# Side-chain changes in an antibody Fv against a tail fiber assembly protein

The target is a tail fiber assembly protein from Enterobacteriaceae.

Target sequence: MSVEVFSEFFSELPPAGKIRIAGPDGLPAWADIPKPSKAELISQAEQQKQRRIDDAMQSISVIQLKLRAGRKLTPDETINLNLTLDYIEAVEATDTSTAPDINWPAIPA

Starting Fv, with each chain numbered sequentially: VH: EVQLQQSGTVLARPGASVKMSCEASGYTFTDYYMHWLKKRPGQGLEWIGTIKPSNGKTSYNQRFKGKAKLTAVTSTSTAYMELSSLTNEDSAVYYCTRNPLPNYPIHIFAYWGQGTTLTVSS VL: DIQMTQTTSSLSASLGDRVTISCRASQDIIYRLTWYQQKPDGTVKLLIYYASKLHSGVPSRFSGSGSGTDYSLTISNLEQEDVANYFCQQHSSSPPTFGGGTKLEIK

Modelled complex:
């Protein structure tokens, strides 16, 4: 194995869409990344669903503290709270069995 | 520019069926819920039902189950409503409307078609 | 079904006035209240949703308020183009239901 072949194979990042493998004669080569299964795509979609819910909950964390402290919300906070609650409900109801083609609800502004 | 172009005035006899259309433009048709509303002269609006064009799933006001059937054709960006077993009570203006936000299953009617007038007479 | 009531069926006001249109729900709708404007030519526009959120492109002289069962639409600095029928609608419970409307005229 030449220094140039070693450097490319072990020292540098793979080309886009490739992974490192050993070739049939022991020389380094690049191969395509394996495609995910349907089950893996659904699992990735379920993880994205949970991330969307968690981010939405975090976006109203100050509002939640205000409510627990018995403070009144401003009109904008009231809008944001109710939009976010309806968004979370819509995300929970989203069908992930169609992964990777999922129509996520728009994130409220 | 969001536009909902509804089909023209319909004259029908009792017992017949009619199918009216709502052609959408200016947005991605499959991203938004489409709703149908009924307005009779001198009366308030009634919600008939809602369709999700991407998968064809529907929900109906119980009052309109068996009366109305909602469909969508994504290749032409057109929603349809069929009304069956027509009576004088079906004489009304019918509107199609779209949600304000993509994939939001909430009954908020942000954009309206011009309406389709149905007259049922013997 | 949640009944929506607008007890004032018509209202007359002068240019530049502030008018308030009321809407009452038969049960708590938790800010899930929309306001619509229907012009004399029949066109309908969404004004306000979630009780107080102004829809894009609606003039700031329109505002919404309220909570629980009682909600209001306020039009400040009334203009001739505001001649219309104004109606409320709830989306807290299916089916969504509408108020009977309040027609606004300029004297």
């Amino acid at each position: 194995m030449s220094v140039e072949v070693f450097s490319e194979f072990f020292s540098e990042l793979p080309p886009a869409g490739k992974i490192r493998i050993a070739g049939p004669d022991g020389l380094p080569a690049w191969a395509d990344i394996p495609k995910p299964s349907k089950a893996e795509l659904i699992s990735q979609a379920e993880q994205q669903k949970q991330r969307r819910i968690d981010d939405a909950m975090q976006s109203i964390s100050v509002i939640q503290l205000k409510l627990r402290a018995g403070r009144k919300l401003t009109p904008d906070e009231t809008i944001n709270l109710n939009l976010t609650l309806d968004y979370i409900e819509a995300v929970e109801a989203t069908d992930t069995s169609t992964a990777p083609d999922i129509n996520w609800p728009a994130i409220p502004a | 520019e969001v536009q909902l172009q509804q089909s023209g005035t319909v004259l029908a006899r009792p017992g017949a069926s009619v199918k009216m259309s709502c052609e959408a433009s200016g947005y991605t048709f499959t991203d938004y819920y489409m709703h149908w509303l009924k307005k009779r002269p001198g009366q308030g609006l009634e919600w008939i039902g809602t369709i999700k064009p991407s998968n064809g799933k529907t929900s109906y006001n119980q009052r309109f189950k068996g009366k109305a059937k909602l469909t969508a054709v994504t290749s032409t960006s057109t929603a349809y409503m069929e009304l069956s077993s027509l009576t004088n009570e079906d004489s009304a203006v019918y509107y199609c409307t779209r949600n304000p936000l993509p994939n939001y299953p909430i009954h908020i009617f942000a954009y309206w078609g011009q309406g389709t007038t149905l007259t049922v007479s013997s | 079904d949640i009944q929506m009531t607008q007890t004032t069926s018509s209202l007359s006001a002068s240019l530049g006035d502030r008018v308030t249109i009321s809407c009452r729900a038969s049960q708590d709708i938790i800010y899930r209240l929309t306001w619509y404007q229907q012009k004399p030519d029949g066109t309908v526009k969404l004004l306000i949703y979630y009780a107080s959120k102004l829809h894009s492109g609606v003039p700031s002289r329109f505002s919404g308020s309220g909570s629980g069962t009682d909600y209001s639409l306020t039009i400040s600095n009334l203009e001739q183009e505001d001649v219309a029928n104004y109606f409320c609608q709830q989306h807290s419970s299916s089916p969504p239901t509408f108020g009977g409307g309040t027609k606004l005229e300029i004297k």

Every structure and effect described here is a computer prediction, with no binding measurement behind it.

## Step 1: heavy Y104H + light Y50I + light K53I

Heavy Tyr104, in CDR-H3, hydrogen bonds to the backbone of target Leu83 and Tyr87 and rests against Tyr87 and Pro105. In CDR-L2, light Tyr50 lies across target Asn82, Leu83 and Asp86, hydrogen bonding to the last, while light Lys53 touches target Ile79 and Leu83.

The variant is predicted to bind far more weakly than the starting design, which remains the reference. It has no reliable placement on the target, and the three changes cannot be judged separately.

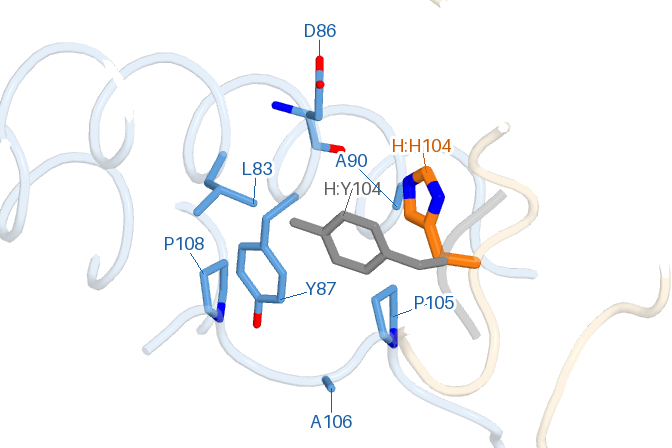
Heavy Y104H laid onto the reference pose near target Leu83, Tyr87 and Pro105, with the old side chain gray, the new one orange and target residues blue. These views use one predicted model apiece and draw its polar contacts as dashes; the description keeps to bonds found in a majority of the models.

## Step 2: heavy S54T + Y104F + I106A

Heavy Ser54, in CDR-H2, grazes target Asn103. Heavy Tyr104 makes the backbone hydrogen bonds just described, and heavy Ile106 has no consistent target contact.

This combination is predicted to bind better and becomes the reference. Heavy Thr54 and Ala106 touch the target no more than their predecessors, while heavy Phe104 loses the hydrogen bonds and lies against target Asp86 and Tyr87. The ring may matter more here than the hydroxyl, although no single change can be credited.

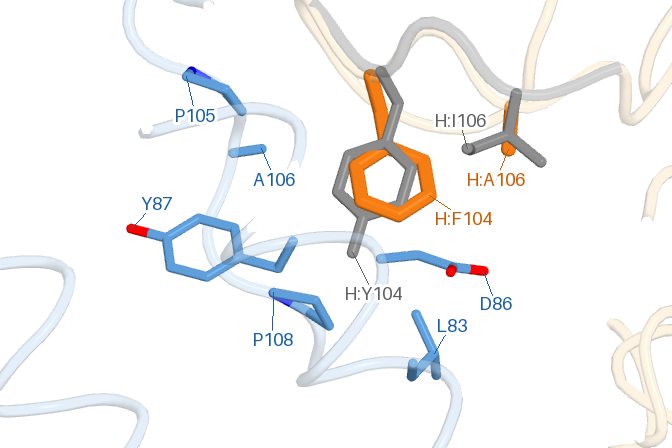
Heavy Y104F and I106A near target Leu83, Asp86 and Tyr87.

## Step 3: heavy N103Q + light Y50W + light H91N

Heavy Asn103 touches target Asn103 and hydrogen bonds to the backbone of target Trp104. Light Tyr50 covers target Asn82, Leu83 and Asp86, and light His91, in CDR-L3, brushes target Asp86.

The variant scores far below the reference and adopts no dependable pose. The longer amide or the bulkier ring could disturb a hydrogen bond, but neither is tested alone.

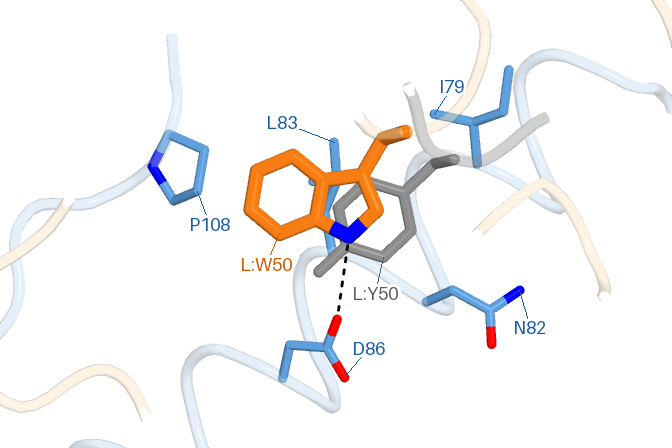
Light Y50W near target Asn82, Leu83 and Asp86.

## Step 4: light K53N

Light Lys53 lies against target Ile79 and Leu83.

Asparagine comes out far behind in the prediction, leaving the binding position uncertain. Lysine's long hydrocarbon stem probably covers these nonpolar residues in a way that a short amide cannot, though its charge may also count.

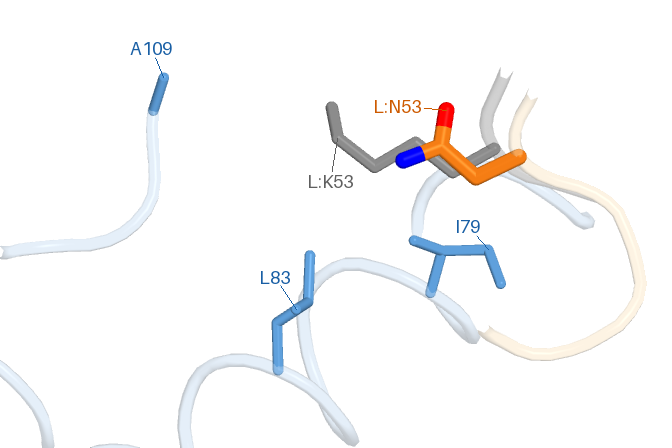
Light K53N near target Ile79 and Leu83.

## Step 5: light Y50N

Light Tyr50 combines ring contact along the target helix with a hydrogen bond to target Asp86.

Predicted binding is much worse, and no convincing complex forms. Asparagine can donate a hydrogen bond, but it likely lacks the reach and flat surface to do both jobs.

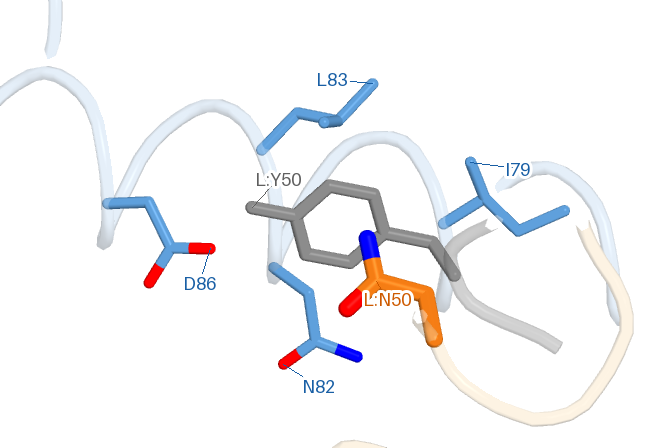
Light Y50N near target Asn82, Leu83 and Asp86.

## Step 6: light R32L

Light Arg32, in CDR-L1, touches and hydrogen bonds to target Asn82 and forms a salt bridge with target Asp86.

The variant scores about level with the reference and is not kept. Leucine retains only the packing against target Asn82, and the pose shifts. Heavy Asp31 gains a hydrogen bond to target Asn103, heavy Pro102 trades target Ala106 for target Asn103 and Pro105, and heavy Asn103 stops touching target Asn103. The new contacts may offset the lost ones.

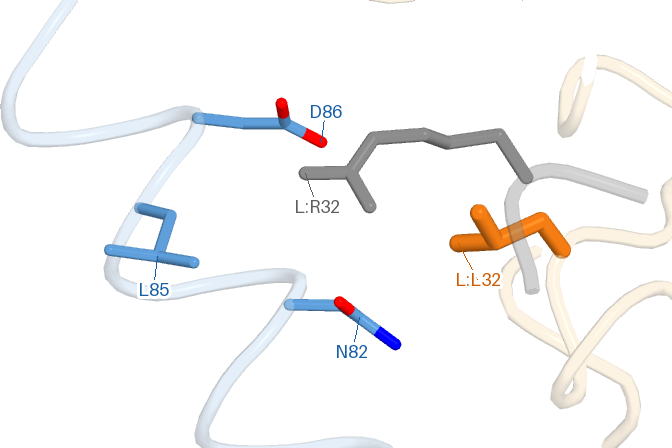
Light R32L near target Asn82, Leu85 and Asp86.

## Step 7: heavy T54H

Heavy Thr54 only skims target Asn103.

Histidine underperforms in silico. Its ring makes fuller contact with that asparagine, so extra contact is no guarantee of improvement. The contacts leave the decline unexplained.

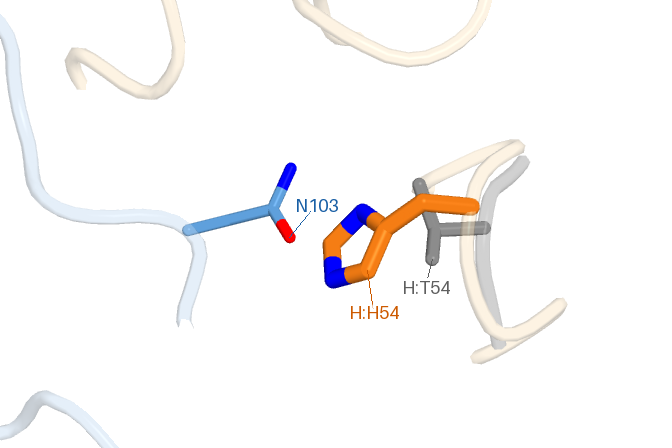
Heavy T54H beside target Asn103.

## Step 8: light Y31N

Light Tyr31, in CDR-L1, rests on target Thr78.

Predicted binding is essentially unchanged, and the reference stands. Asparagine makes only glancing contact with target Thr78 and Asn82, suggesting that the ring is dispensable.

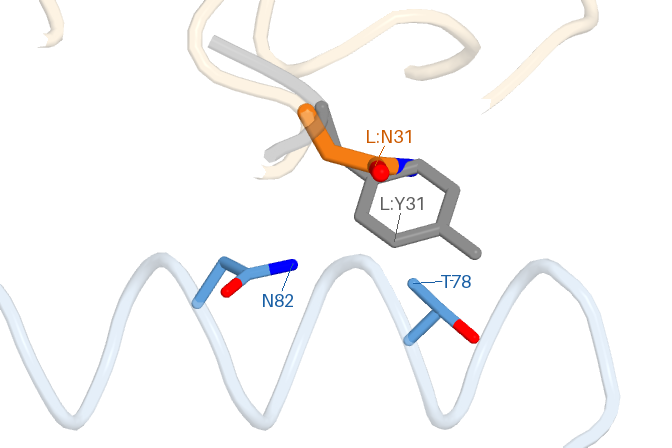
Light Y31N near target Thr78 and Asn82.

## Step 9: light Y31L

The same light tyrosine, against target Thr78, now becomes leucine.

This variant is predicted to bind more weakly, even though leucine keeps that contact. Tyrosine and asparagine both carry polar groups, which may suit the neighboring target threonine and asparagine better than a purely nonpolar side chain.

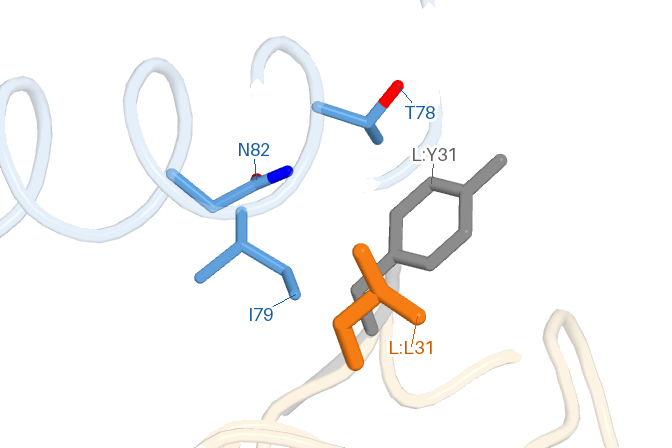
Light Y31L near target Thr78, Ile79 and Asn82.

## Step 10: heavy N103S

Heavy Asn103 links CDR-H3 to a target loop through its hydrogen bond to the Trp104 backbone.

Serine scores below the reference. It still touches target Asn103 but bonds to that residue's backbone instead. Meanwhile, light Tyr31 picks up target Ile79 and light Tyr50 loses target Asn82. The shorter side chain may be unable to hold the loop in the same alignment.

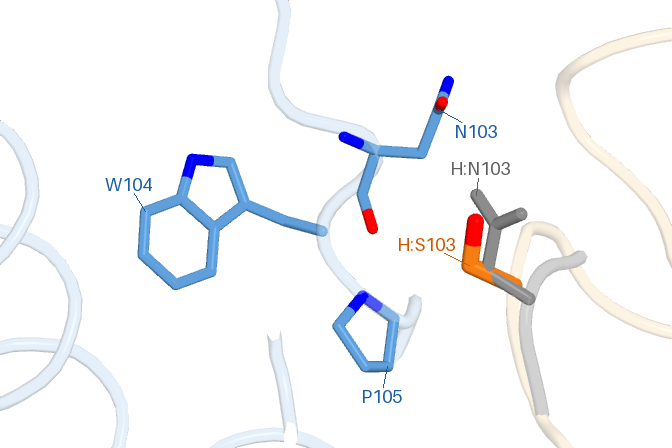
Heavy N103S near target Asn103, Trp104 and Pro105.

## Step 11: light S52L

Light Ser52, in CDR-L2, is only just in contact with target Pro75 and Ile79.

Leucine outperforms the reference in silico and is carried forward. It settles against target Pro75, Thr78 and Ile79, successive turns on one helix face. Its branched hydrocarbon probably buries a largely nonpolar patch that serine leaves exposed.

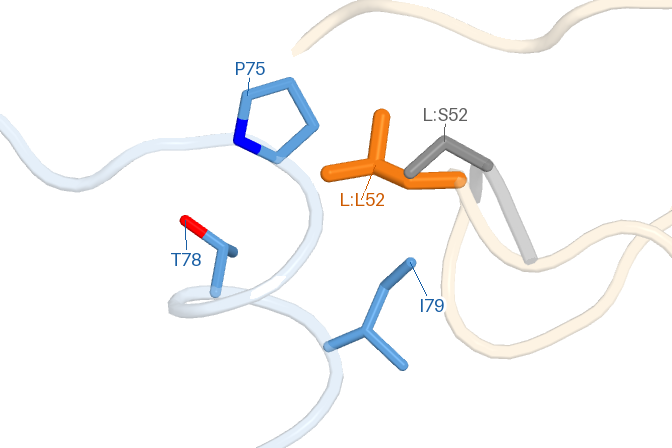
Light S52L near target Pro75, Thr78 and Ile79.

## Step 12: light Y50F + K53T + H91L

Light Tyr50 hydrogen bonds to target Asp86, light His91 grazes the same residue, and light Lys53 covers target Ile79 and Leu83.

The variant falls far behind the new reference in the prediction, with no trustworthy pose. Removing two polar groups near a carboxylate could be costly, as could shortening the lysine. The result does not isolate the tyrosine hydroxyl.

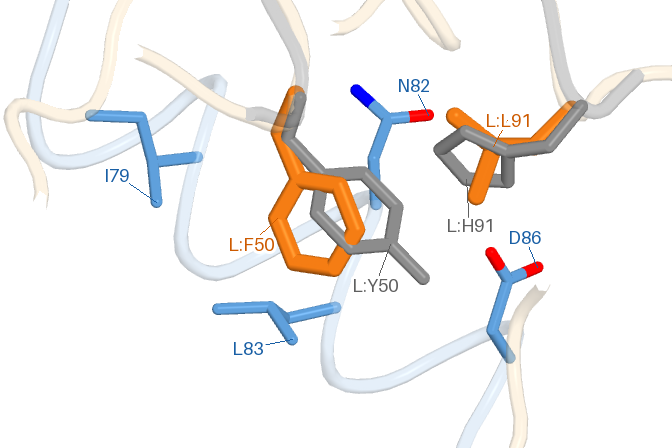
Light Y50F and H91L laid onto the reference pose near target Asn82, Leu83 and Asp86.

## Step 13: heavy P102G + heavy F104Y + light Y31L

Heavy Pro102 rests on target Ala106, and their backbones share a hydrogen bond. In the present reference, heavy Phe104 touches target Leu83, Asp86 and Tyr87, and light Tyr31 touches target Thr78 and Asn82.

Together the changes are predicted to bind much worse. Heavy Tyr104 extends its contacts to target Ala90 and Pro105, but heavy Gly102 holds no stable contact and light Leu31 merely brushes its partners. Heavy Asn103 loses its hold on the target loop, and heavy Pro105 leaves target Ala90. Glycine may loosen a CDR-H3 that proline stiffens, although light Y31L is also unfavorable alone.

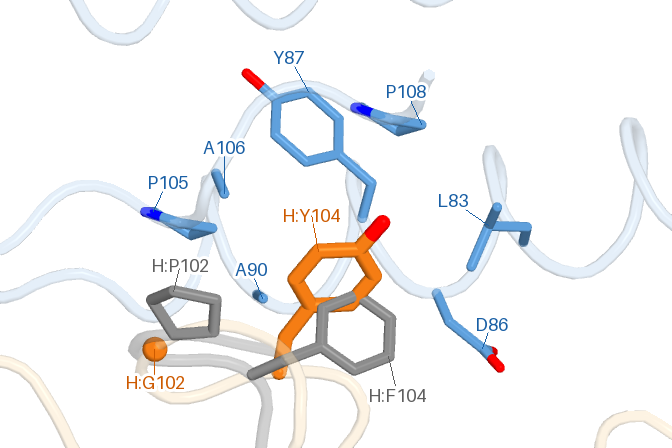
Heavy F104Y and P102G near target Asp86, Tyr87, Pro105 and Ala106.

## Step 14: heavy N103M

Heavy Asn103 touches target Asn103 and bonds to the target Trp104 backbone.

Methionine is predicted to bind more weakly. It lies against target Asn103 and Pro105, and heavy Phe104 gains target Pro108, but the hydrogen bond disappears. Since serine also loses this bond, it seems to be worth more than added nonpolar contact.

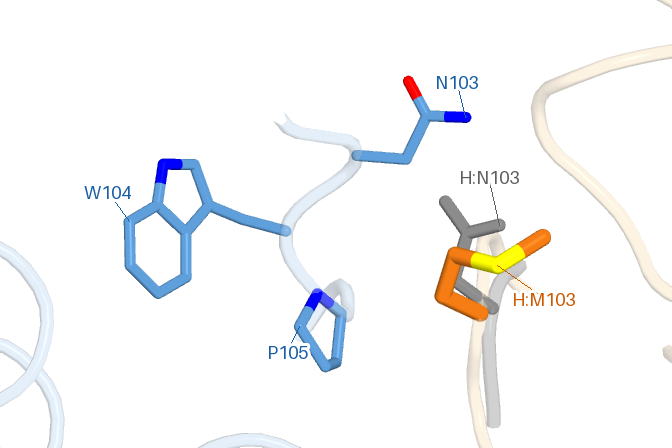
Heavy N103M near target Asn103, Trp104 and Pro105.

## Step 15: heavy L101P + heavy P105E + light L52T

Heavy Leu101 skims target Leu83, heavy Pro105 sits on target Ala90, and light Leu52 covers target Pro75, Thr78 and Ile79.

The variant underperforms badly in silico and cannot be placed reliably. Altered prolines may reshape CDR-H3, glutamate is a poor match for alanine's methyl group, and threonine offers less nonpolar surface than leucine. Any of these could contribute.

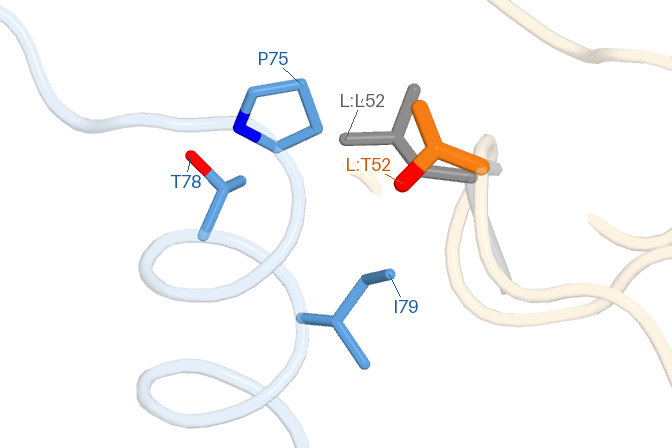
Light L52T laid onto the reference pose near target Pro75, Thr78 and Ile79.

## Step 16: light Y50R

Light Tyr50 spans target Asn82, Leu83 and Asp86 and donates a hydrogen bond to the aspartate.

Arginine scores far below the reference, with no credible pose. It could in principle pair with target Asp86, but light Arg32 already does so, and a flexible charged chain is probably a poor substitute for a ring over target Leu83.

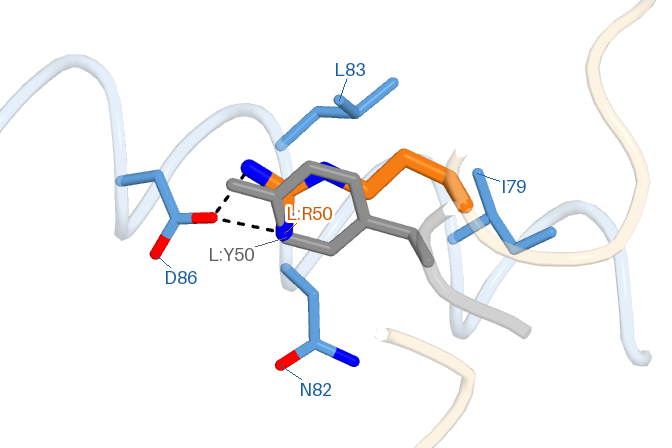
Light Y50R near target Asn82, Leu83 and Asp86.

## The resulting design and what the target favors

The best design carries heavy S54T + Y104F + I106A and light S52L. It is predicted to bind far better than the starting Fv, with moderate confidence in the modelled interface.

Its sequence is: VH: EVQLQQSGTVLARPGASVKMSCEASGYTFTDYYMHWLKKRPGQGLEWIGTIKPTNGKTSYNQRFKGKAKLTAVTSTSTAYMELSSLTNEDSAVYYCTRNPLPNFPAHIFAYWGQGTTLTVSS VL: DIQMTQTTSSLSASLGDRVTISCRASQDIIYRLTWYQQKPDGTVKLLIYYALKLHSGVPSRFSGSGSGTDYSLTISNLEQEDVANYFCQQHSSSPPTFGGGTKLEIK

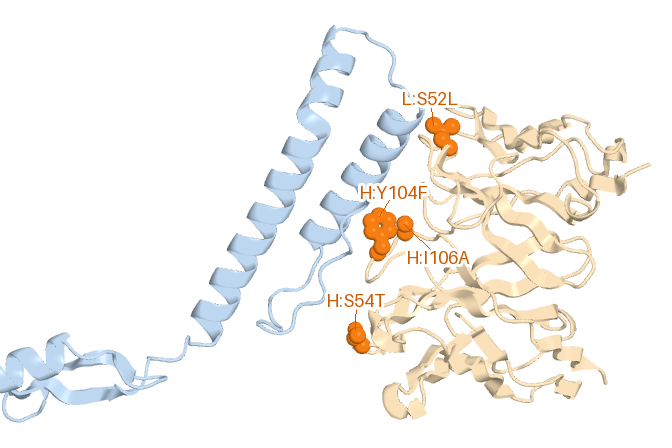
The whole complex, with the target pale blue, the binder pale orange and side chains that differ from the start shown as orange spheres.

The predictions favor a light chain that covers the target helix from Pro75 to Asp86. This calls for a nonpolar leucine at light 52, a long lysine at light 53, and a tyrosine at light 50 that both packs and hydrogen bonds. Every variant replacing light Tyr50 or Lys53 loses its predicted pose. Light 31 accepts tyrosine or asparagine, and light Arg32 can give way to leucine with a shift in pose.

In the heavy chain, the predictions favor Asn103 bonded to the target Trp104 backbone and an aromatic ring at 104 against target Tyr87. These are flanked by Pro102 and Pro105, which meet target Ala106 and Ala90, though neither proline is tested alone. The predictions argue against serine or methionine at heavy 103, histidine at heavy 54 and leucine at light 31, and most strongly against disturbing light Tyr50 and Lys53.